The binding site on this target poses a mixed chemical problem. Exposed aromatic and aliphatic side chains sit beside uncharged polar amides, and charged groups of both signs lie close by. A good binder must cover the nonpolar surface, offer hydrogen-bonding partners to the amides, and place each charge near its opposite. The target is an FHA domain-containing protein from Cyanophyceae; FHA domains are best known for recognizing phosphothreonine-containing peptides. The binder is a nanobody, a single antibody domain that makes contact mainly through three loops, CDR1, CDR2 and CDR3.

Nothing here was measured in a laboratory: the structures and the effects alike came from a structure prediction model.

Target sequence: MSQPTQPDSVTQLQAHQPRLVHVRTGTVVQIPRHQNVLLMGKPNDHLPPDINVAVFPDADVVSRIHARLVVQDAQLAIEDMGSTNGTYVNGQRLRPGERCSLQVGDWIALGKEDKVTFLLQQE

Starting nanobody: QVQLVETGGGLVQAGGSLRLSCVASGGTSRILNMGWFRQAPGKERDFVAGIMTSGGLTYYQDSVKGRFTISRDNAKNTVYLQMNSLKPEDTAVYYCKARSRSTSEDPEFNNVWGRGTLVTVSS

Here is the predicted structure of the unmutated complex.
Amino acid sequence: MSQPTQPDSVTQLQAHQPRLVHVRTGTVVQIPRHQNVLLMGKPNDHLPPDINVAVFPDADVVSRIHARLVVQDAQLAIEDMGSTNGTYVNGQRLRPGERCSLQVGDWIALGKEDKVTFLLQQE
Amino acid sequence: QVQLVETGGGLVQAGGSLRLSCVASGGTSRILNMGWFRQAPGKERDFVAGIMTSGGLTYYQDSVKGRFTISRDNAKNTVYLQMNSLKPEDTAVYYCKARSRSTSEDPEFNNVWGRGTLVTVSS
């Protein structure tokens, strides 16, 4: 009923560049400010990913067209694009067509068993 | 609803150690991840460390890696932050955060924040 938490997600995402950190390697993946949709997956001849995960260990579990990030002003969300092994947020598998809102500190895995897992941060 | 209580803050000299605790209660089976954030005076709240409930995967911001350790007591729904080799720049209010699901089938997540515990590191 009262507001127990500060609204640190909406305004801060708009003021600060969001980024994904690949947990196993520490590699930072920047999320460009000017794109509303970023595809996550592996290179292919037809629809190259905006976020290429082929460079990470155990990327065999990731589909070529795996997931997409939707970036709208201060809102970041993720959807699974029909991947073989699923997209997981905080250990929960997304349903087909489901768009899941993200906040700093959320864990995103492409495929099972945390093999390709990112943490959402902001600069 | 889930509630978080932090303890363990205080005044410590540079080079010293503190251990923070965050006890979760109320609906704790719905907690998906927990983490620590900190807010220095005049600054925005920054991620420090996180831990997933399932699998125990951990991640640390670069400035604390090697000095801080996040851990979880599975039976007590308690997350710890062991802080070693403290520096004046670690001075901040430290907040515990939990991400929990609204229901077992709903991927929408709720944020729960503790009230914070002050850590002051003197020169």

Numbering runs sequentially along each chain and does not follow an antibody scheme. In the starting model, the binder's Leu32 and Asn33 (CDR1) met the target's Asn90, and Asn33 also touched Trp107. From CDR2, Met52, Leu57 and Tyr59 covered Trp107 and its nonpolar neighbors. In CDR3, Arg99 formed a salt bridge with the target's Asp106, Lys97 hydrogen-bonded to the backbone of Val104, and Phe109 lay against Val89 and Cys100. The framework residues Phe37, Glu44 and Phe47 added contacts at the edge. This was the first current lead.

## Mutant 1: L32E and N33M

The first mutant changed two neighbors in CDR1, L32E and N33M. It was predicted to bind much worse than the current lead, which stayed unchanged. Leu32 had rested on the target's Asn90 and Gln92, whereas Glu32 kept only a slight contact with Asn90. Met33 still touched Trp107 but lost the hydrogen bond that Asn33 had made to Asn90, probably because its side chain is nonpolar. The whole pose also changed, so the harm cannot be assigned to either mutation alone.

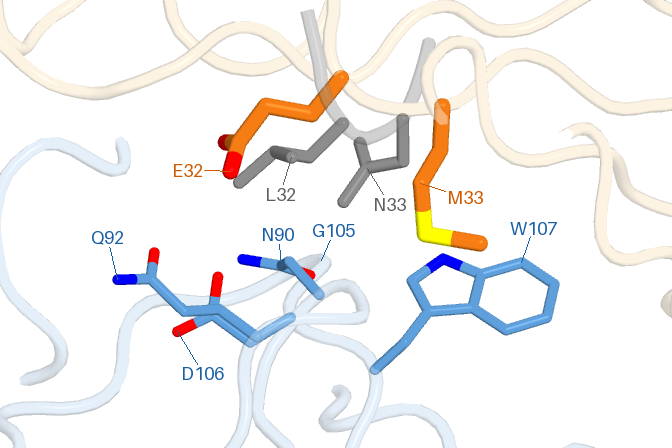
Close-up of L32E and N33M near the target's Asn90, Gln92, Gly105, Asp106 and Trp107, with the old side chains in gray, the new ones in orange and the target's residues in blue. Dashes in these pictures mark polar contacts in a single prediction; the text goes by what most predictions agree on, which may be fewer bonds.

## Mutant 2: L57V, F109L and N111R

Here L57V in CDR2 was combined with F109L and N111R in CDR3. The predicted effect was strongly negative, and none of the three was kept. In the current lead, Leu57 touched the target's Trp107, Asp114 and Thr117, Phe109 lay against Val89 and Cys100, and Asn111 hydrogen-bonded to Gln103. The model found no reliable placement for the mutant, so there are no new contacts to explain the result.

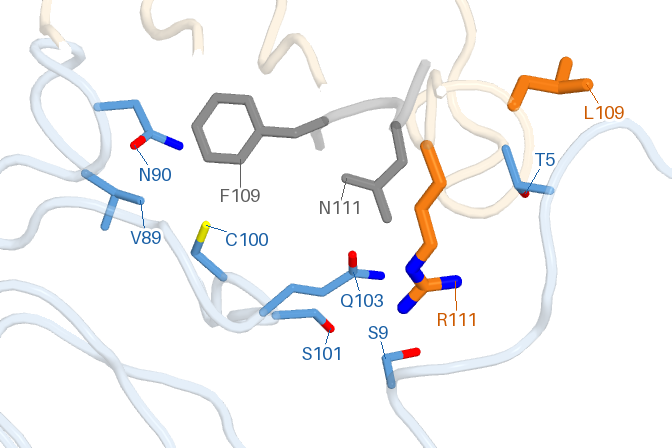
Close-up of F109L and N111R, with the mutant laid onto the earlier design's pose, near the target's Thr5, Ser9, Val89, Asn90, Cys100, Ser101 and Gln103.

## Mutant 3: D106S and F109Q

Both mutations, D106S and F109Q, fell in CDR3. This mutant was predicted to bind better, and it became the current lead with both changes carried forward. Residue 106 had no steady target contact before or after. Phe109 had made nonpolar contact with the target's Val89 and Cys100; Gln109 instead hydrogen-bonded to the backbone of Val89 and to Asn90. A polar amide probably suits this spot because it can form bonds that phenylalanine cannot. Arg99 also gained a hydrogen bond to the backbone of Ser101, while Asn111 lost its bond to Gln103.

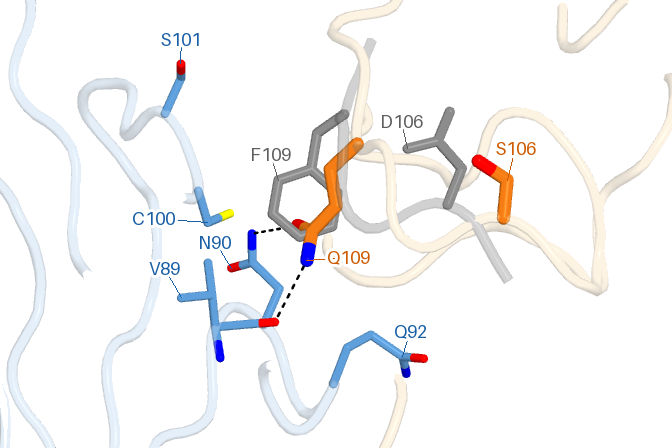
Close-up of D106S and F109Q near the target's Val89, Asn90, Gln92, Cys100 and Ser101.

## Mutant 4: N33T and T58N

This mutant paired N33T in CDR1 with T58N in CDR2. It was predicted to bind worse, so the current lead kept Asn33 and Thr58. Thr33 still touched the target's Asn90 and Trp107, but the hydrogen bond to Asn90 was gone, a likely contributor to the loss. Residue 58 made only slight contact with Val23 and Trp107 in both versions, so its contacts offer little explanation.

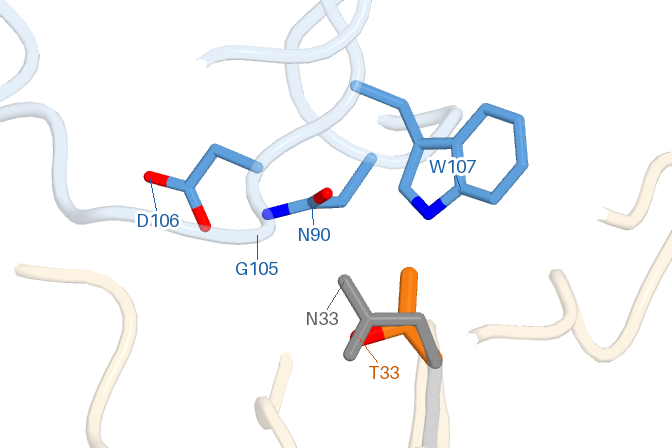
Close-up of N33T near the target's Asn90, Gly105, Asp106 and Trp107.

## Mutant 5: T58S, R99S and P107M

T58S in CDR2 was joined by R99S and P107M in CDR3. The predicted effect was negative, and all three were dropped. Arg99 had held a salt bridge with the target's Asp106, a hydrogen bond to the backbone of Ser101 and contact with Gln103. Ser99 replaced these with a single hydrogen bond to Asn90. Serine is short and uncharged, so it could not restore the salt bridge, which may have mattered most. Met107 reached more of the target than Pro107 had, touching Gln92 and Arg95 as well as Glu98, yet the mutant as a whole did not profit.

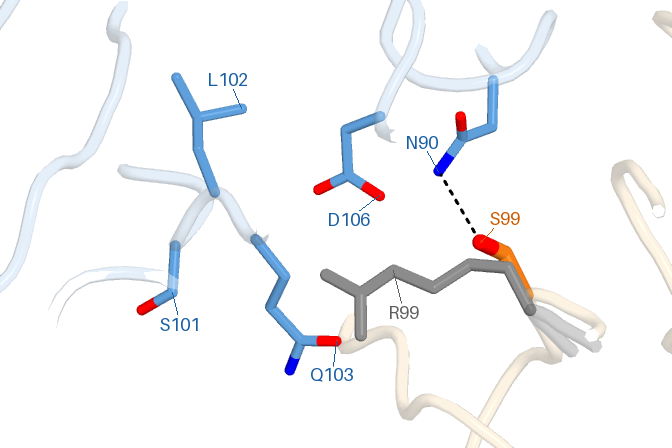
Close-up of R99S near the target's Asn90, Ser101, Leu102, Gln103 and Asp106.

## Mutant 6: Y59F, R99M and R101P

Y59F in CDR2 was tested together with R99M and R101P in CDR3. This mutant was predicted to bind much worse, and the current lead stood. The pose changed: Phe59 kept contact with the target's Trp107 but exchanged Val21 and Leu119 for Val23, Asp114 and Thr117. Met99 still touched Asp106, though without a positive charge it could not form the salt bridge, a plausible part of the loss. Residue 101 had only a slight contact either way, with Gln92 before and Gln103 after.

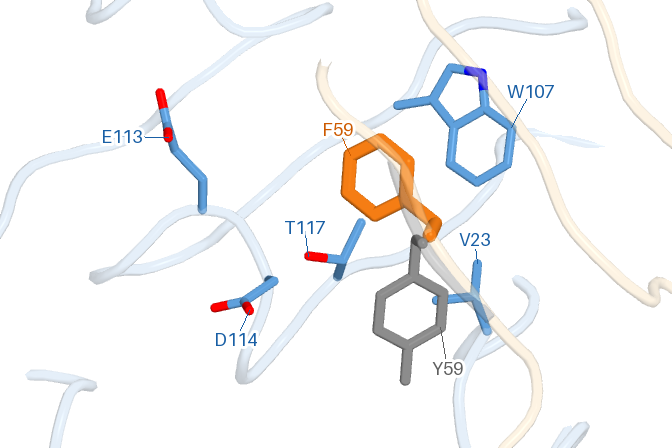
Close-up of Y59F, with the old binder laid onto the new pose, near the target's Val23, Trp107, Glu113, Asp114 and Thr117.

## Mutant 7: M34V, M52L and E105D

One mutation fell in each loop: M34V in CDR1, M52L in CDR2 and E105D in CDR3. The mutant was predicted to bind better, and all three changes entered the current lead. Residue 34 had no steady target contact in either version, and Leu52 touched the target's Asn90 and Trp107 just as Met52 had. The visible gains were in CDR3, where the backbone of Asp105 hydrogen-bonded to Arg95 and Asn111 regained its bond to Gln103. Those bonds may account for some of the benefit, but the three mutations were never separated.

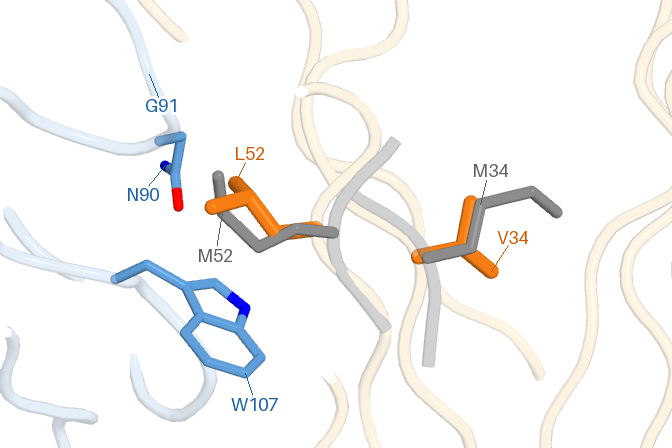
Close-up of M34V and M52L near the target's Asn90, Gly91 and Trp107.

## Mutant 8: N33T, G50K and Y59F

N33T in CDR1 was combined with G50K and Y59F in CDR2. The predicted effect was strongly negative, and the current lead was retained. Before the change, Gly50 just met the target's Trp107, while Tyr59 covered Val21, Trp107 and Leu119. The model could not place the mutant reliably, so new contacts cannot be compared. One possible difficulty is that lysine puts a long, charged side chain where glycine had none.

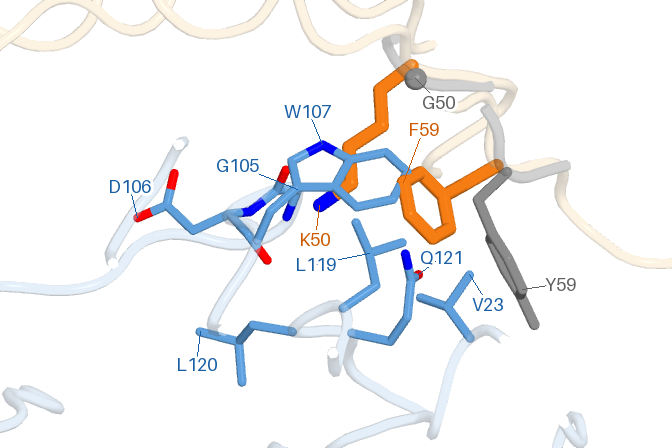
Close-up of G50K and Y59F, with the mutant laid onto the earlier design's pose, near the target's Val23, Gly105, Asp106, Trp107, Leu119, Leu120 and Gln121.

## Mutant 9: L57Y, Y59T and R99F

This mutant carried L57Y and Y59T in CDR2 and R99F in CDR3. It was predicted to bind much worse, and nothing was carried forward. The mutations replaced Leu57, which touched the target's Trp107 and Asp114; Tyr59, which covered Val21, Trp107 and Leu119; and Arg99, the salt-bridge partner of Asp106. No dependable pose emerged. Phenylalanine has no charge to offer Asp106, which may be one reason among several.

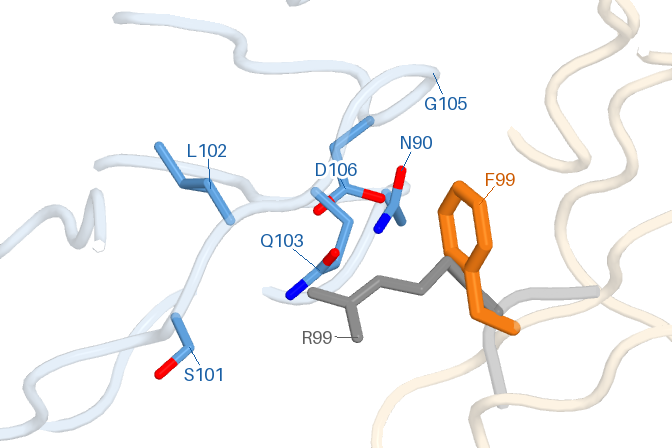
Close-up of R99F, with the mutant laid onto the earlier design's pose, near the target's Asn90, Ser101, Leu102, Gln103, Gly105 and Asp106.

## Mutant 10: T58P and Y59F

Two adjacent CDR2 residues changed, T58P and Y59F. The mutant was predicted to bind worse, leaving the current lead in place. Locally little was lost: Phe59 kept the target's Val21, Trp107 and Leu119 and added Val23, and the backbone of Leu57 gained a hydrogen bond to Asp114. The losses lay in the framework, where Phe37 left Val104, Glu44 lost its packing against His16, and Phe47 left Gln121. Those lost edge contacts may explain the result, although the model does not show which mutation caused them.

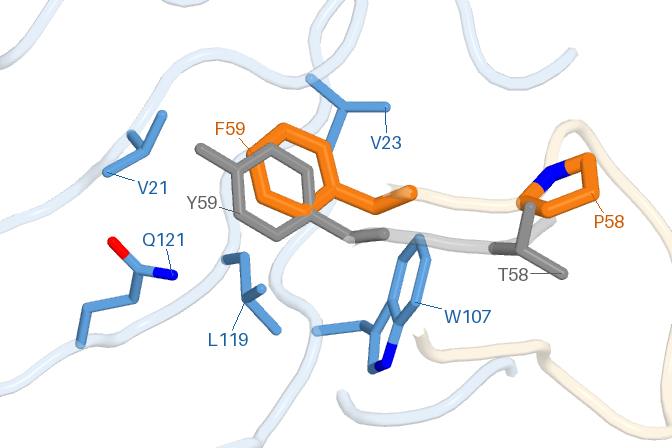
Close-up of T58P and Y59F near the target's Val21, Val23, Trp107, Leu119 and Gln121.

## Mutant 11: N33H and R99H

Histidine was introduced twice, as N33H in CDR1 and R99H in CDR3. The predicted effect was strongly negative, so Asn33 and Arg99 remained. Asn33 had bonded to the target's Asn90 and touched Trp107, and Arg99 had paired with Asp106. The mutant had no trustworthy pose. Histidine is mostly uncharged at neutral pH, so it was probably a weaker partner than arginine for Asp106.

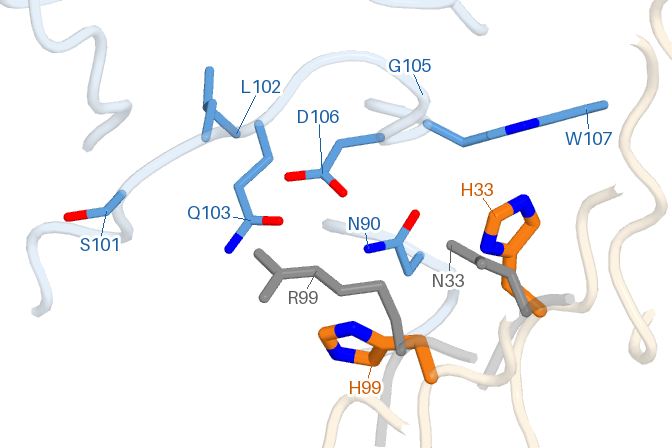
Close-up of N33H and R99H near the target's Asn90, Ser101, Leu102, Gln103, Gly105, Asp106 and Trp107.

## Mutant 12: L32Y and Y59D

L32Y in CDR1 accompanied Y59D in CDR2. This mutant was predicted to bind worse, and both mutations were discarded. Tyr32 lost the steady contacts Leu32 had made with the target's Asn90 and Gln92. Asp59 kept Trp107 and Leu119 but lost Val21; a charged side chain is probably a poor match for that nonpolar patch. As the pose shifted, Asn33 and Arg99 gained hydrogen bonds, to the backbone of Gly105 and to Gln103, but Phe37 lost Val104 and Glu44 lost His16.

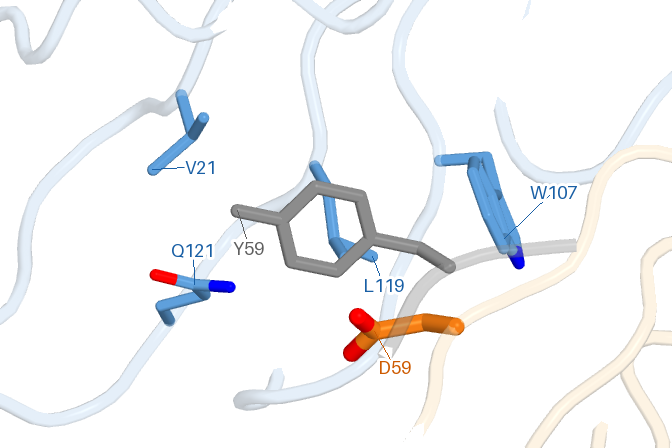
Close-up of Y59D near the target's Val21, Trp107, Leu119 and Gln121.

## Mutant 13: L32F and D105E

L32F in CDR1 was paired with D105E in CDR3, the latter restoring the starting residue. The predicted effect was negative, and the current lead kept Leu32 and Asp105. Phe32 still touched the target's Asn90 but no longer Gln92. Glu105 had no steady contact, so the backbone hydrogen bond to Arg95 disappeared. The shifted pose also cost Gln109 its bond to the backbone of Val89, and these lost bonds may have outweighed a new one from Arg99 to Gln103.

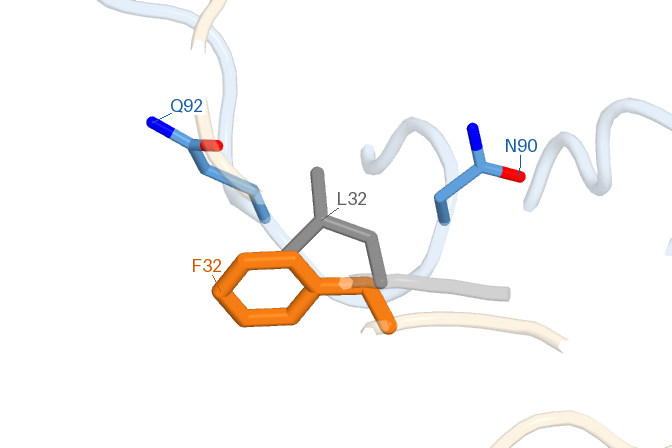
Close-up of L32F near the target's Asn90 and Gln92.

## Mutant 14: K97I and R99Y

Two basic CDR3 residues were replaced, through K97I and R99Y. The mutant was predicted to bind much worse and was set aside. Lys97 had hydrogen-bonded to the backbone of the target's Val104; Ile97 made no steady contact. Tyr99 found new partners in Asn90, Gly105 and Trp107, including a hydrogen bond to the backbone of Gly105, but the salt bridge with Asp106 was lost. Removing both positive charges probably hurt, though the pair leaves their shares unknown.

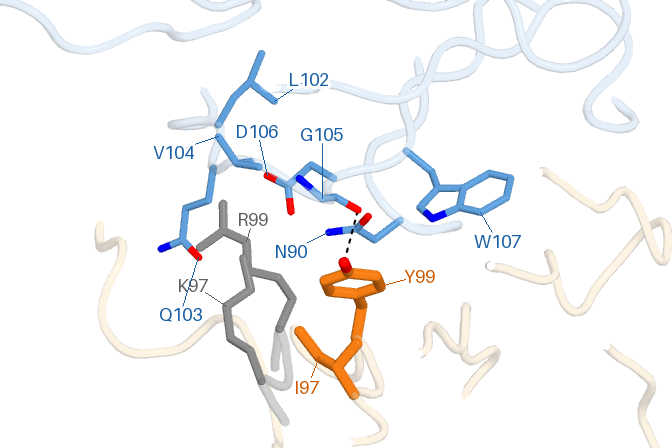
Close-up of K97I and R99Y near the target's Asn90, Leu102, Gln103, Val104, Gly105, Asp106 and Trp107.

## Mutant 15: G50Q and Y59T

Both mutations, G50Q and Y59T, were in CDR2. The mutant was predicted to bind worse, and the current lead did not change. Gln50 gained a hydrogen bond to the backbone of the target's Gly105 and lay against Trp107. Thr59 kept Trp107 and Leu119 but lost Val21, perhaps because it is much smaller than tyrosine. The pose shifted, and the framework contacts of Phe37 with Val104 and Glu44 with His16 vanished.

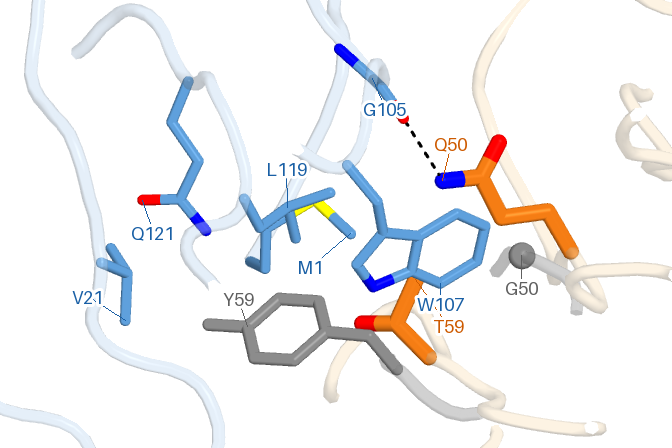
Close-up of G50Q and Y59T near the target's Met1, Val21, Gly105, Trp107, Leu119 and Gln121.

## Mutant 16: N33S and P107A

N33S in CDR1 was combined with P107A in CDR3. This mutant was predicted to bind better, and it became the current lead with both mutations included. Ser33 gave up contact with the target's Trp107 but kept the hydrogen bond to Asn90, the bond Thr33 had lost in mutant 4; that may be why serine was tolerated. Ala107 still touched Glu98 but not Arg95. Nearby, Asp105 gained a salt bridge with Arg95, and Glu108 gained a hydrogen bond to the backbone of Ser101. The benefit belongs to the pair, not to either mutation alone.

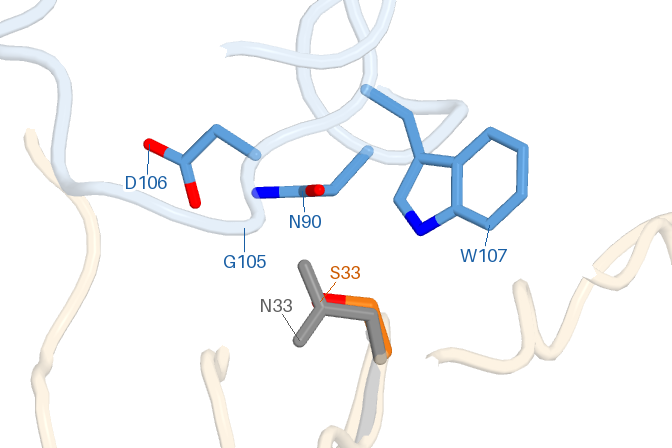
Close-up of N33S near the target's Asn90, Gly105, Asp106 and Trp107.

## Mutant 17: L32I and G50K

L32I in CDR1 was tested with G50K in CDR2. The predicted effect was strongly negative, and neither mutation was adopted. Leu32 had rested on the target's Asn90 and Gln92, and Gly50 had only skimmed Trp107. Isoleucine is about as nonpolar as leucine, so loss of greasy character does not explain the result. With no reliable pose, the contacts do not either.

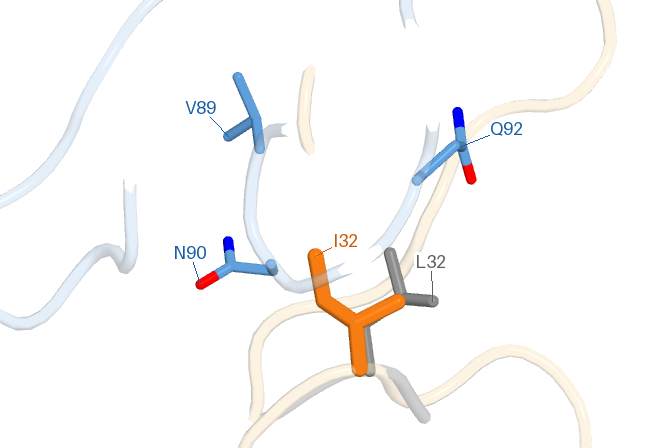
Close-up of L32I, with the mutant laid onto the earlier design's pose, near the target's Val89, Asn90 and Gln92.

## The final design

The best design overall was therefore mutant 16. It differed from the start by N33S, M34V, M52L, E105D, D106S, P107A and F109Q, and it was predicted to bind much better than the starting nanobody.

Final nanobody: QVQLVETGGGLVQAGGSLRLSCVASGGTSRILSVGWFRQAPGKERDFVAGILTSGGLTYYQDSVKGRFTISRDNAKNTVYLQMNSLKPEDTAVYYCKARSRSTSDSAEQNNVWGRGTLVTVSS

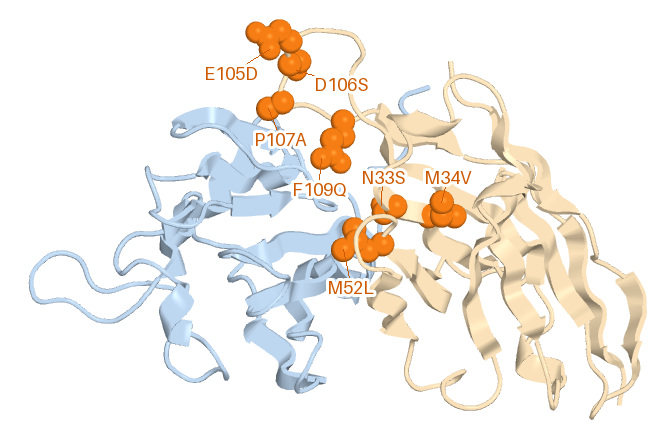
The whole final complex, with the target in pale blue, the binder in pale orange and the side chains that differ from the start shown as orange spheres.

## What this target wants from a binder

Every mutant carried at least two mutations, so these lessons describe what the predictions favor, not proven effects of single residues.

The most consistent position was binder residue 99. Arginine paired with the target's Asp106, and serine, methionine, phenylalanine, histidine and tyrosine all appeared in mutants predicted to be worse. A positive charge there seems worth keeping. Lys97, which reached the backbone of Val104, was tested only once, alongside a change at 99, so its case is weaker.

Around the target's Trp107, Val21 and Leu119, the predictions favored a large aromatic residue at 59. Tyrosine outlasted phenylalanine, threonine and aspartate, although phenylalanine could keep the same contacts. Leu52 and Leu57 supplied nonpolar cover nearby. Gly50 is best left small: lysine and glutamine both came with losses.

Near the target's Asn90, position 33 favored a small polar side chain that keeps the hydrogen bond, as serine did and threonine did not. Leucine held position 32 against glutamate, tyrosine, phenylalanine and isoleucine. At 109, glutamine, able to bond with Asn90 and the backbone of Val89, was favored over phenylalanine, while leucine appeared in a failed combination. Aspartate at 105 suited the target's Arg95.

The main things to avoid are losing the charge at 99, placing a charge at 59, and adding bulk at 50. A new contact is also no guarantee of improvement, since several mutants gained contacts locally and were still predicted to bind worse overall.